# Designing a minibinder against a RusA family endodeoxyribonuclease

The target was a RusA family crossover junction endodeoxyribonuclease from Atopobiaceae.

Target sequence: MSGRAVEAFLPMVPPRVTHNALEVHRVGGRATIGKSADLREAEAALGARVAKVAPDVPLSGPLRLQVRVCWPCGGRHGQGEPMCDKPDWDNFAKTFQDVLARCHVIRDDKDVVDARVAKAWADPAGIWFRVEEL

Starting binder sequence: MLEKYLERLKKALKKAKETGNWEEFYEVADEVFDEAYEAGNVSARELYRKYLENAEEISGFPSIKELIEELR

A model of the two together, with the target as the first chain:
Amino acid sequence: MSGRAVEAFLPMVPPRVTHNALEVHRVGGRATIGKSADLREAEAALGARVAKVAPDVPLSGPLRLQVRVCWPCGGRHGQGEPMCDKPDWDNFAKTFQDVLARCHVIRDDKDVVDARVAKAWADPAGIWFRVEEL
Amino acid sequence: MLEKYLERLKKALKKAKETGNWEEFYEVADEVFDEAYEAGNVSARELYRKYLENAEEISGFPSIKELIEELR
Repeated sequence: MSGRAVEAFLPMVPPRVTHNALEVHRVGGRATIGKSADLREAEAALGARVAKVAPDVPLSGPLRLQVRVCWPCGGRHGQGEPMCDKPDWDNFAKTFQDVLARCHVIRDDKDVVDARVAKAWADPAGIWFRVEEL
Repeated sequence: MLEKYLERLKKALKKAKETGNWEEFYEVADEVFDEAYEAGNVSARELYRKYLENAEEISGFPSIKELIEELR
């Protein structure tokens, strides 16, 4: 029966380092795919939490992905206030999808055909996501 | 046994809300989910799912549930 879904809220301070750090270092063709140490740490932090919610069999496409990623209000921002700082939503989404695939939540990033991603300030901070088979 | 993990999260969340010290909440959350996952007697997926089901009680805000519904 198709239509499986994985949904969770992962309490954490989300990383601000994303795949953008990877793109910056492709000068001269020498380090074409090198991840920074900071990006590796960010992916590890995400993966540690995502791995705990992986289904026995990865979800396979076509998939819909919804994400609301929240950073701590820090006394300067209101609960639910839209977050207008780095990282860019698309860079975060790319990093997060990569982690979902590596942790076997989804079979492959390319199976995601419909996505909604929102950034906010909220306490507790963390990442809500839902990924579902269409 | 799931209830004991949820109670630790509720206590930590209430304390964080009262004191403004959210870093302690994240440390407790990491410990709780790690213990649940390592113990194997409470599925981490079930704990994350239960957390969502009790989001208003756990969060004490208008709630993670409301934030999620705004997205949907």

All structures and outcomes described here were predicted computationally, and none was tested experimentally.

## The surface around target F9 and P11

Design 1 changed the starting binder from Y to F at position 51 (helix 3) and I to N at position 64 (helix 4). Both original residues lay against target F9. Predicted affinity rose, and this design became the baseline. F51 stayed on F9, while N64 hydrogen-bonded to target R68, which lost its salt bridge to binder E70. Removing a hydroxyl beside F9 or offering R68 an amide could each have helped.

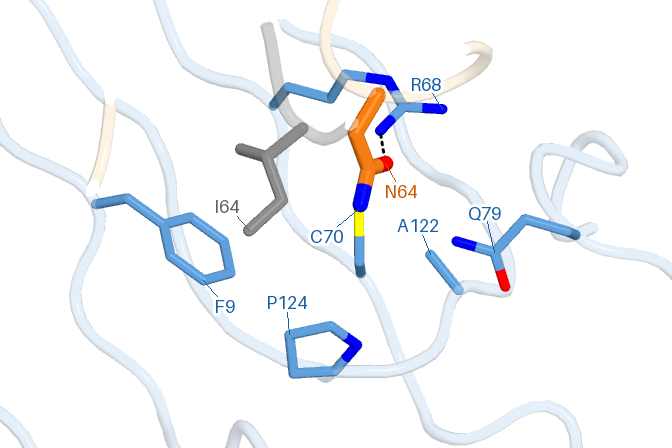
I to N at position 64 near target F9 and R68, with the old side chain gray, the new one orange and target residues blue. Throughout, dashed lines are the polar contacts of just the one model drawn; the discussion ignores those that don't recur across predictions.

Design 2 substituted F to I at position 25 and F to E at position 33, both in helix 2. Both rings had covered target P11, and F25 also reached P124. Predicted affinity fell sharply. I25 had no stable contact, and E33 formed a salt bridge with target K52, which probably could not compensate for taking two rings off the proline.

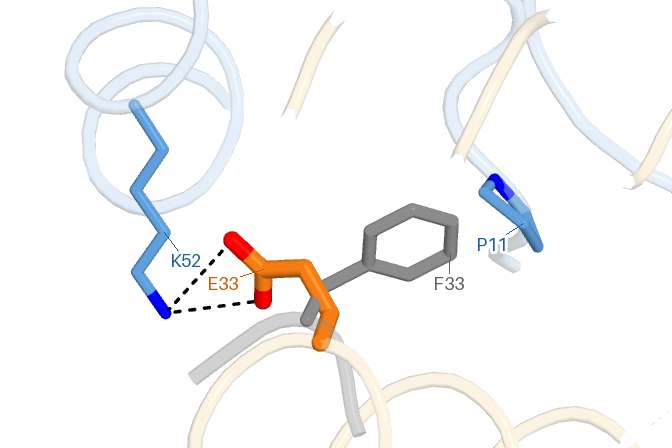
F to E at position 33, with target P11 and K52.

Design 3 replaced A with L at position 55 in helix 3, where alanine had made no lasting contact. Predicted affinity rose, and the baseline gained L55. The leucine touched both target F9 and P124, probably filling a hydrophobic space that a methyl group could not span.

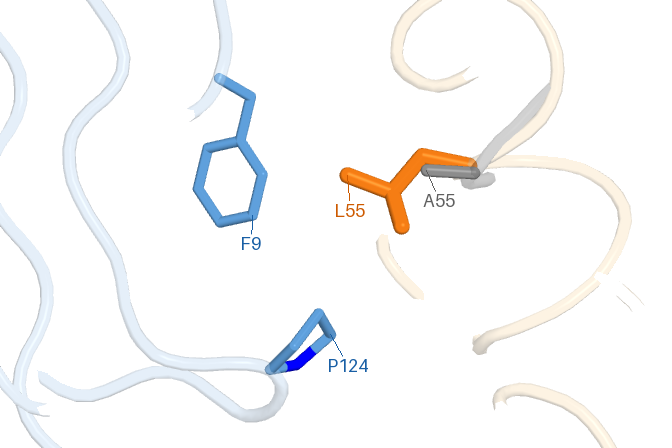
A to L at position 55, with target F9 and P124.

## Helix 3 and the target surface near V53

In design 4, the substitution was R to M at position 45. The arginine had rested on target V53 and hydrogen-bonded to the backbone of A54. The result was a fall in predicted affinity. M45 touched both residues but made no hydrogen bond, suggesting that the polar end of arginine mattered.

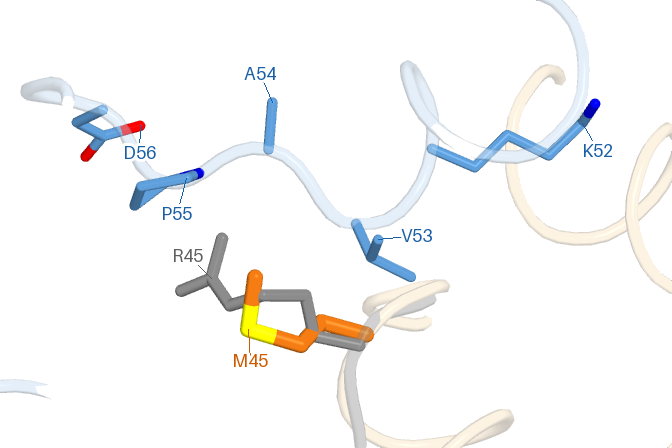
R to M at position 45, with target V53 and A54.

Design 5 combined D to W at position 30, R to Q at position 45 and L to N at position 52. D30 had formed a salt bridge with target R49, R45 had engaged V53 and A54, and L52 had touched E7 and W128. Predicted affinity dropped steeply. W30 lay against target A48, R49 and K52, Q45 against V6 and V53, and N52 against F9. These contacts apparently did not replace the lost salt bridge and hydrogen bond, though no single substitution could be blamed.

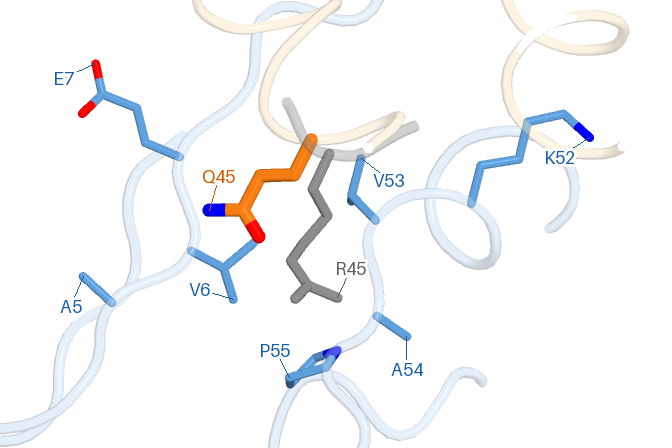
R to Q at position 45, with target V6, V53 and A54.

Design 6 tested R to L at position 45, again replacing the partner of target V53 and A54. Predicted affinity fell. Leucine kept only the V53 contact, and binder Y48 lost touch with target K52. As with methionine, a nonpolar side chain seemed a poor exchange for one able to bond to the backbone.

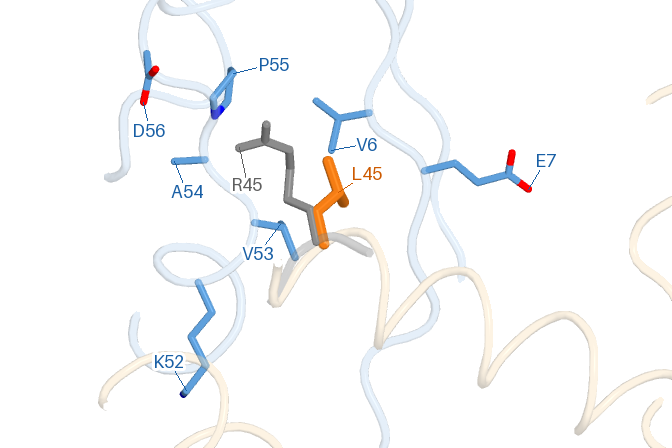
R to L at position 45, with target V53 and A54.

Design 7 changed Y to H at position 48, where tyrosine had spanned target A8, L10, K52 and V53. This lowered predicted affinity. H48 retained A8 and V53 and hydrogen-bonded to the backbone of F9, but no longer reached L10 or K52. The larger ring's coverage was probably worth more than the new bond.

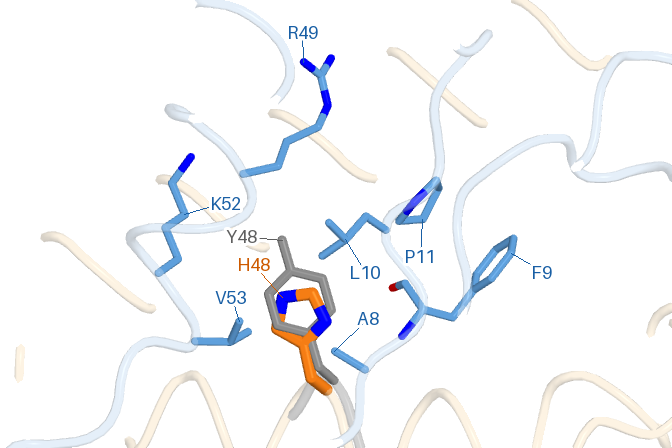
Y to H at position 48, with target A8, F9, L10, K52 and V53.

Design 8 paired F to M at position 51 with S to A at position 63. F51 had contacted target F9 and P11, whereas S63, in a loop, had no regular partner. A large fall in predicted affinity followed. M51 touched the same two residues and A63 remained unengaged, so the contacts explained little. A flat ring may have fitted better than methionine, or serine may have supported the loop.

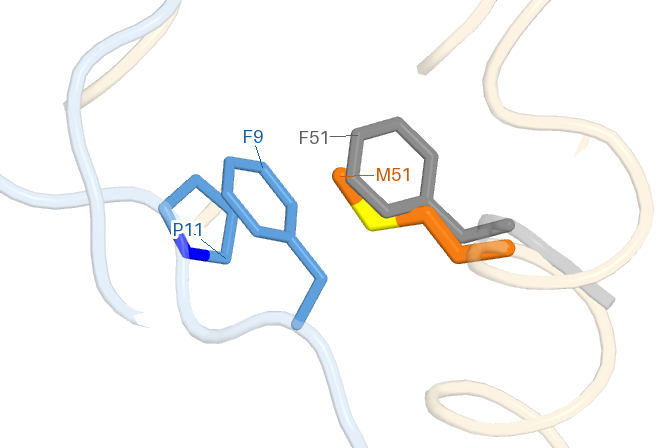
F to M at position 51, with target F9 and P11.

## The flanks at target R68 and K52

Design 9 introduced A to I at position 44, N to L at position 54 and L to K at position 67. A44 had grazed target K52, N54 had no consistent contact, and L67 had leaned on target R68. Predicted affinity rose, and all three substitutions entered the baseline. Their own contacts were essentially unchanged, but binder N64 and I68 now packed against target R68, and binder K65 against W128. Helix 4 may have seated more closely, although which substitution was responsible remained unclear.

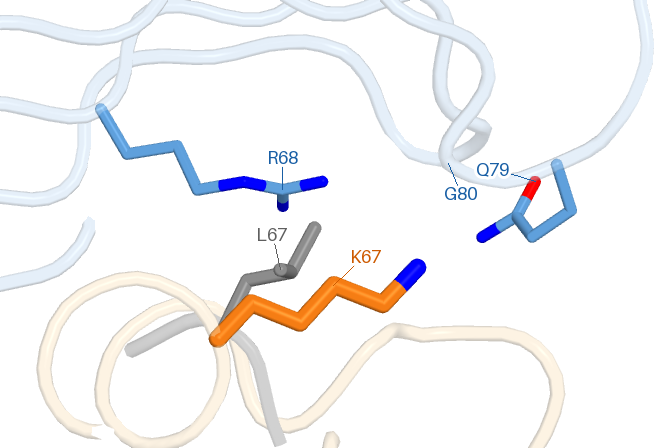
L to K at position 67, with target R68, Q79 and G80.

Design 10 shortened L to V at position 71, which by then only brushed target R116. Predicted affinity held about steady, and the baseline was kept. Valine made similarly light contact. Binder K67 gained a salt bridge with target E7 and contact with W128, while binder N64 lost its hold on R68 and W128, changes that may have offset each other.

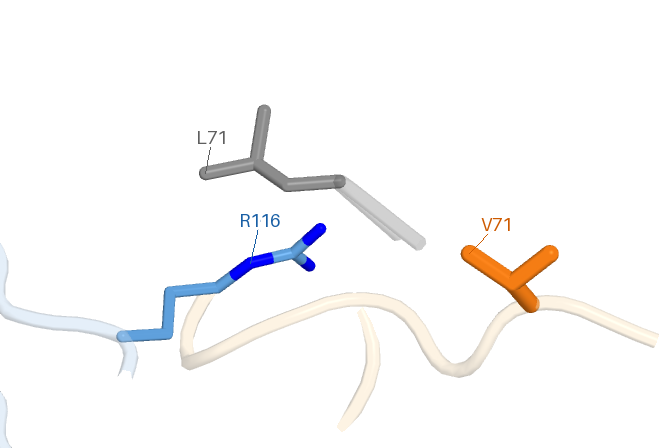
L to V at position 71 near target R116, with the old binder laid onto the new pose.

Design 11 carried Y to L at position 48, L to R at position 52 and K to E at position 65. Y48 had covered target A8, L10 and V53, L52 had touched E7 and F9, and K65 had lain on W128. Predicted affinity declined. L48 and R52 made only glancing contacts, E65 had no stable partner, and binder N64 separated from target R68. Looser packing across all these sites was the likely cause.

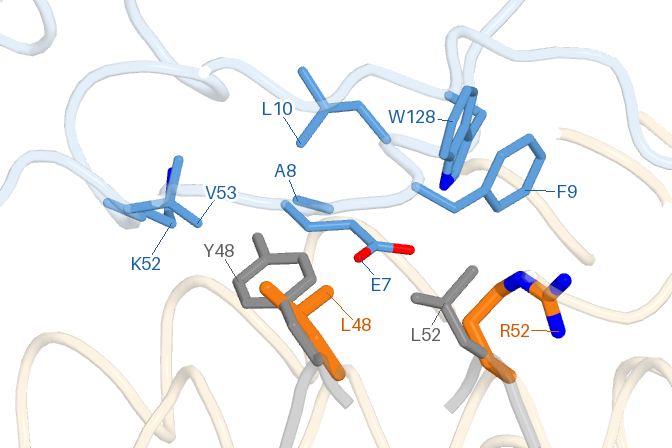
Y to L at position 48 and L to R at position 52, with target E7, A8, F9, L10 and V53.

Design 12 substituted I to Y at position 44 and G to S at position 60. I44 had just reached target K52, and the backbone of G60 had hydrogen-bonded to Q79. Predicted affinity fell markedly. Y44 packed against K52 and V53, but binder F33 lost P11 and K52, binder Y48 lost L10, and S60 merely skimmed Q79. The bulky tyrosine may have displaced its neighbours, or the loop may have needed glycine's flexibility.

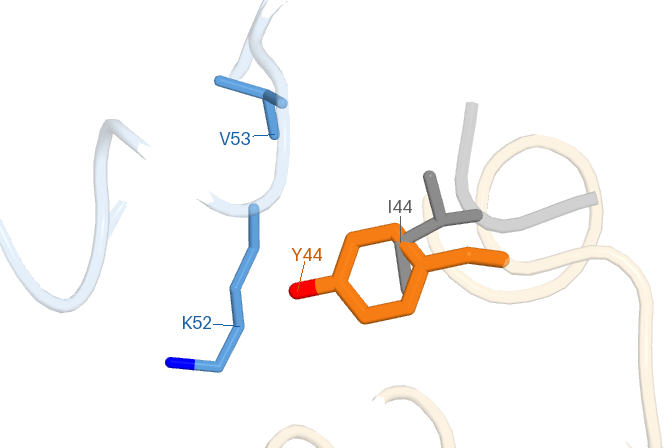
I to Y at position 44, with target K52 and V53.

## Around target P124 and W128

Design 13 changed F to L at position 61, K to R at position 67 and I to V at position 68. F61 had touched target P124, K67 target R68, and I68 target R68, R116 and W128. Predicted affinity barely moved, leaving the baseline in place. All those contacts survived. R67 added a hydrogen bond to the backbone of target G80, and the V68 backbone added one to R116. Repulsion between binder R67 and target R68 may have cancelled these gains.

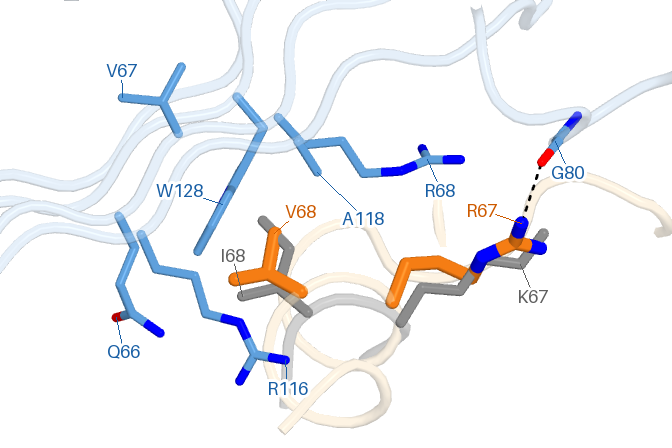
I to V at position 68 and K to R at position 67, with target R68, G80, R116 and W128.

Design 14 brought together F to V at position 25, R to M at position 45 and F to R at position 61. F25 had bridged target P11 and P124, R45 had hydrogen-bonded to the backbone of A5 in this baseline, and F61 had rested on P124. The loss of predicted affinity was large. V25 scarcely reached P124, M45 touched V6 without a hydrogen bond, and R61 only brushed Q79 and D123. Binder L13 and F33 also lost their proline contacts, so poorer coverage of both prolines probably contributed.

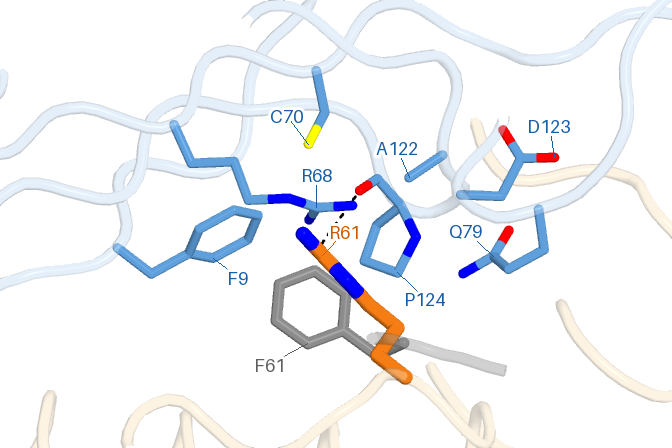
F to R at position 61, with target Q79, D123 and P124.

Design 15 made the substitutions F to L at position 25 and N to F at position 64. F25 had contacted both target prolines, while N64 had hydrogen-bonded to target R68 and packed against it and W128. Predicted affinity fell. L25 kept only P124, and F64 lay on F9 and W128 without bonding to R68. Binder F51 lost F9, perhaps crowded out by the new ring, and L13 and F33 again lost their proline contacts. Either substitution could have been costly.

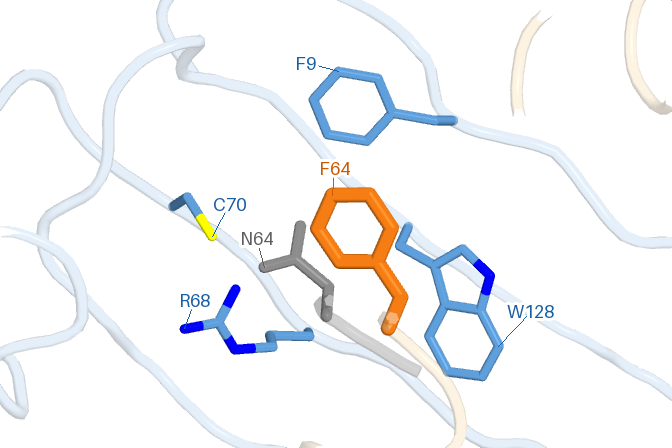
N to F at position 64, with target F9, R68 and W128.

Design 16 changed F to Y at position 61, where the ring had touched target P124. Predicted affinity was essentially unchanged, and the substitution was not retained. Y61 kept P124, hydrogen-bonded to its backbone and reached Q79, A122 and D123. The cost of stripping water from the hydroxyl may have balanced these additions.

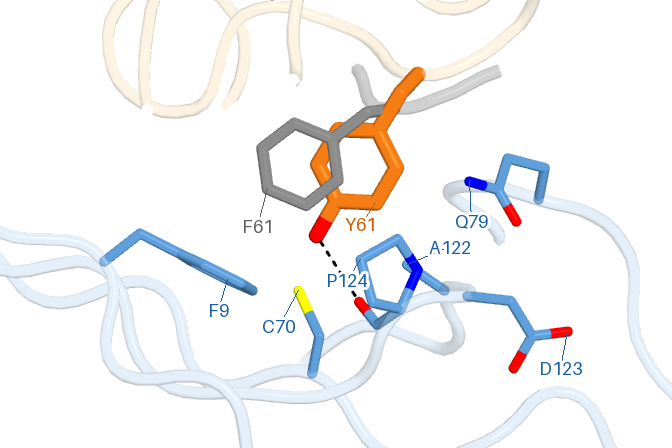
F to Y at position 61, with target Q79, A122, D123 and P124.

## The resulting interface

Design 9 was the best overall, with a confidently modelled interface and a predicted affinity far above that of the starting binder. It carried the new residues I44, F51, L54, L55, N64 and K67.

Its sequence was: MLEKYLERLKKALKKAKETGNWEEFYEVADEVFDEAYEAGNVSIRELYRKFLELLEEISGFPSNKEKIEELR

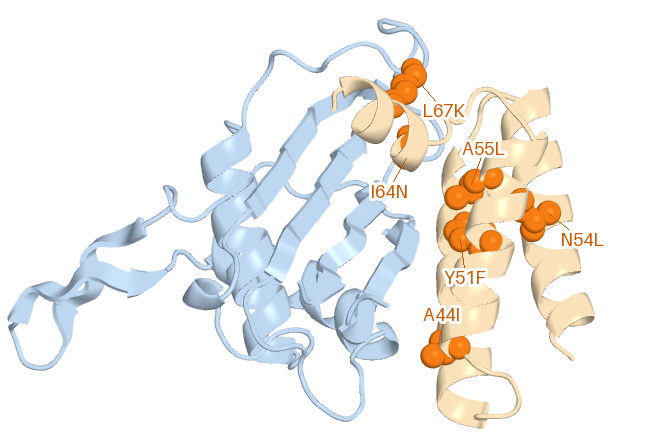
The whole final complex, with the target pale blue, the binder pale orange and side chains that differ from the start as orange spheres.

The predictions favored hydrophobic coverage of target F9, P11 and P124, supplied chiefly by binder F25, F33, F51 and L55. Single substitutions gave the clearest support for three choices: leucine over alanine at position 55, tyrosine over histidine at 48, and arginine, able to hydrogen-bond to the target backbone, over nonpolar residues at 45. Position 61 tolerated F, Y or L, and valine was tolerated at 68 and 71.

Around this core, the favored design kept salt bridges from binder D30 and D34 to target R49 and K52, along with hydrogen bonds from binder Y26 to the A125 backbone, G60 to Q79 and N64 to R68. Combined substitutions argued, less certainly, against shrinking F25, replacing F51 with methionine, putting charges at binder positions 33, 52 or 61, or adding bulky rings at 30, 44 or 64. New contacts generally did not raise predicted affinity when they came at the expense of existing packing.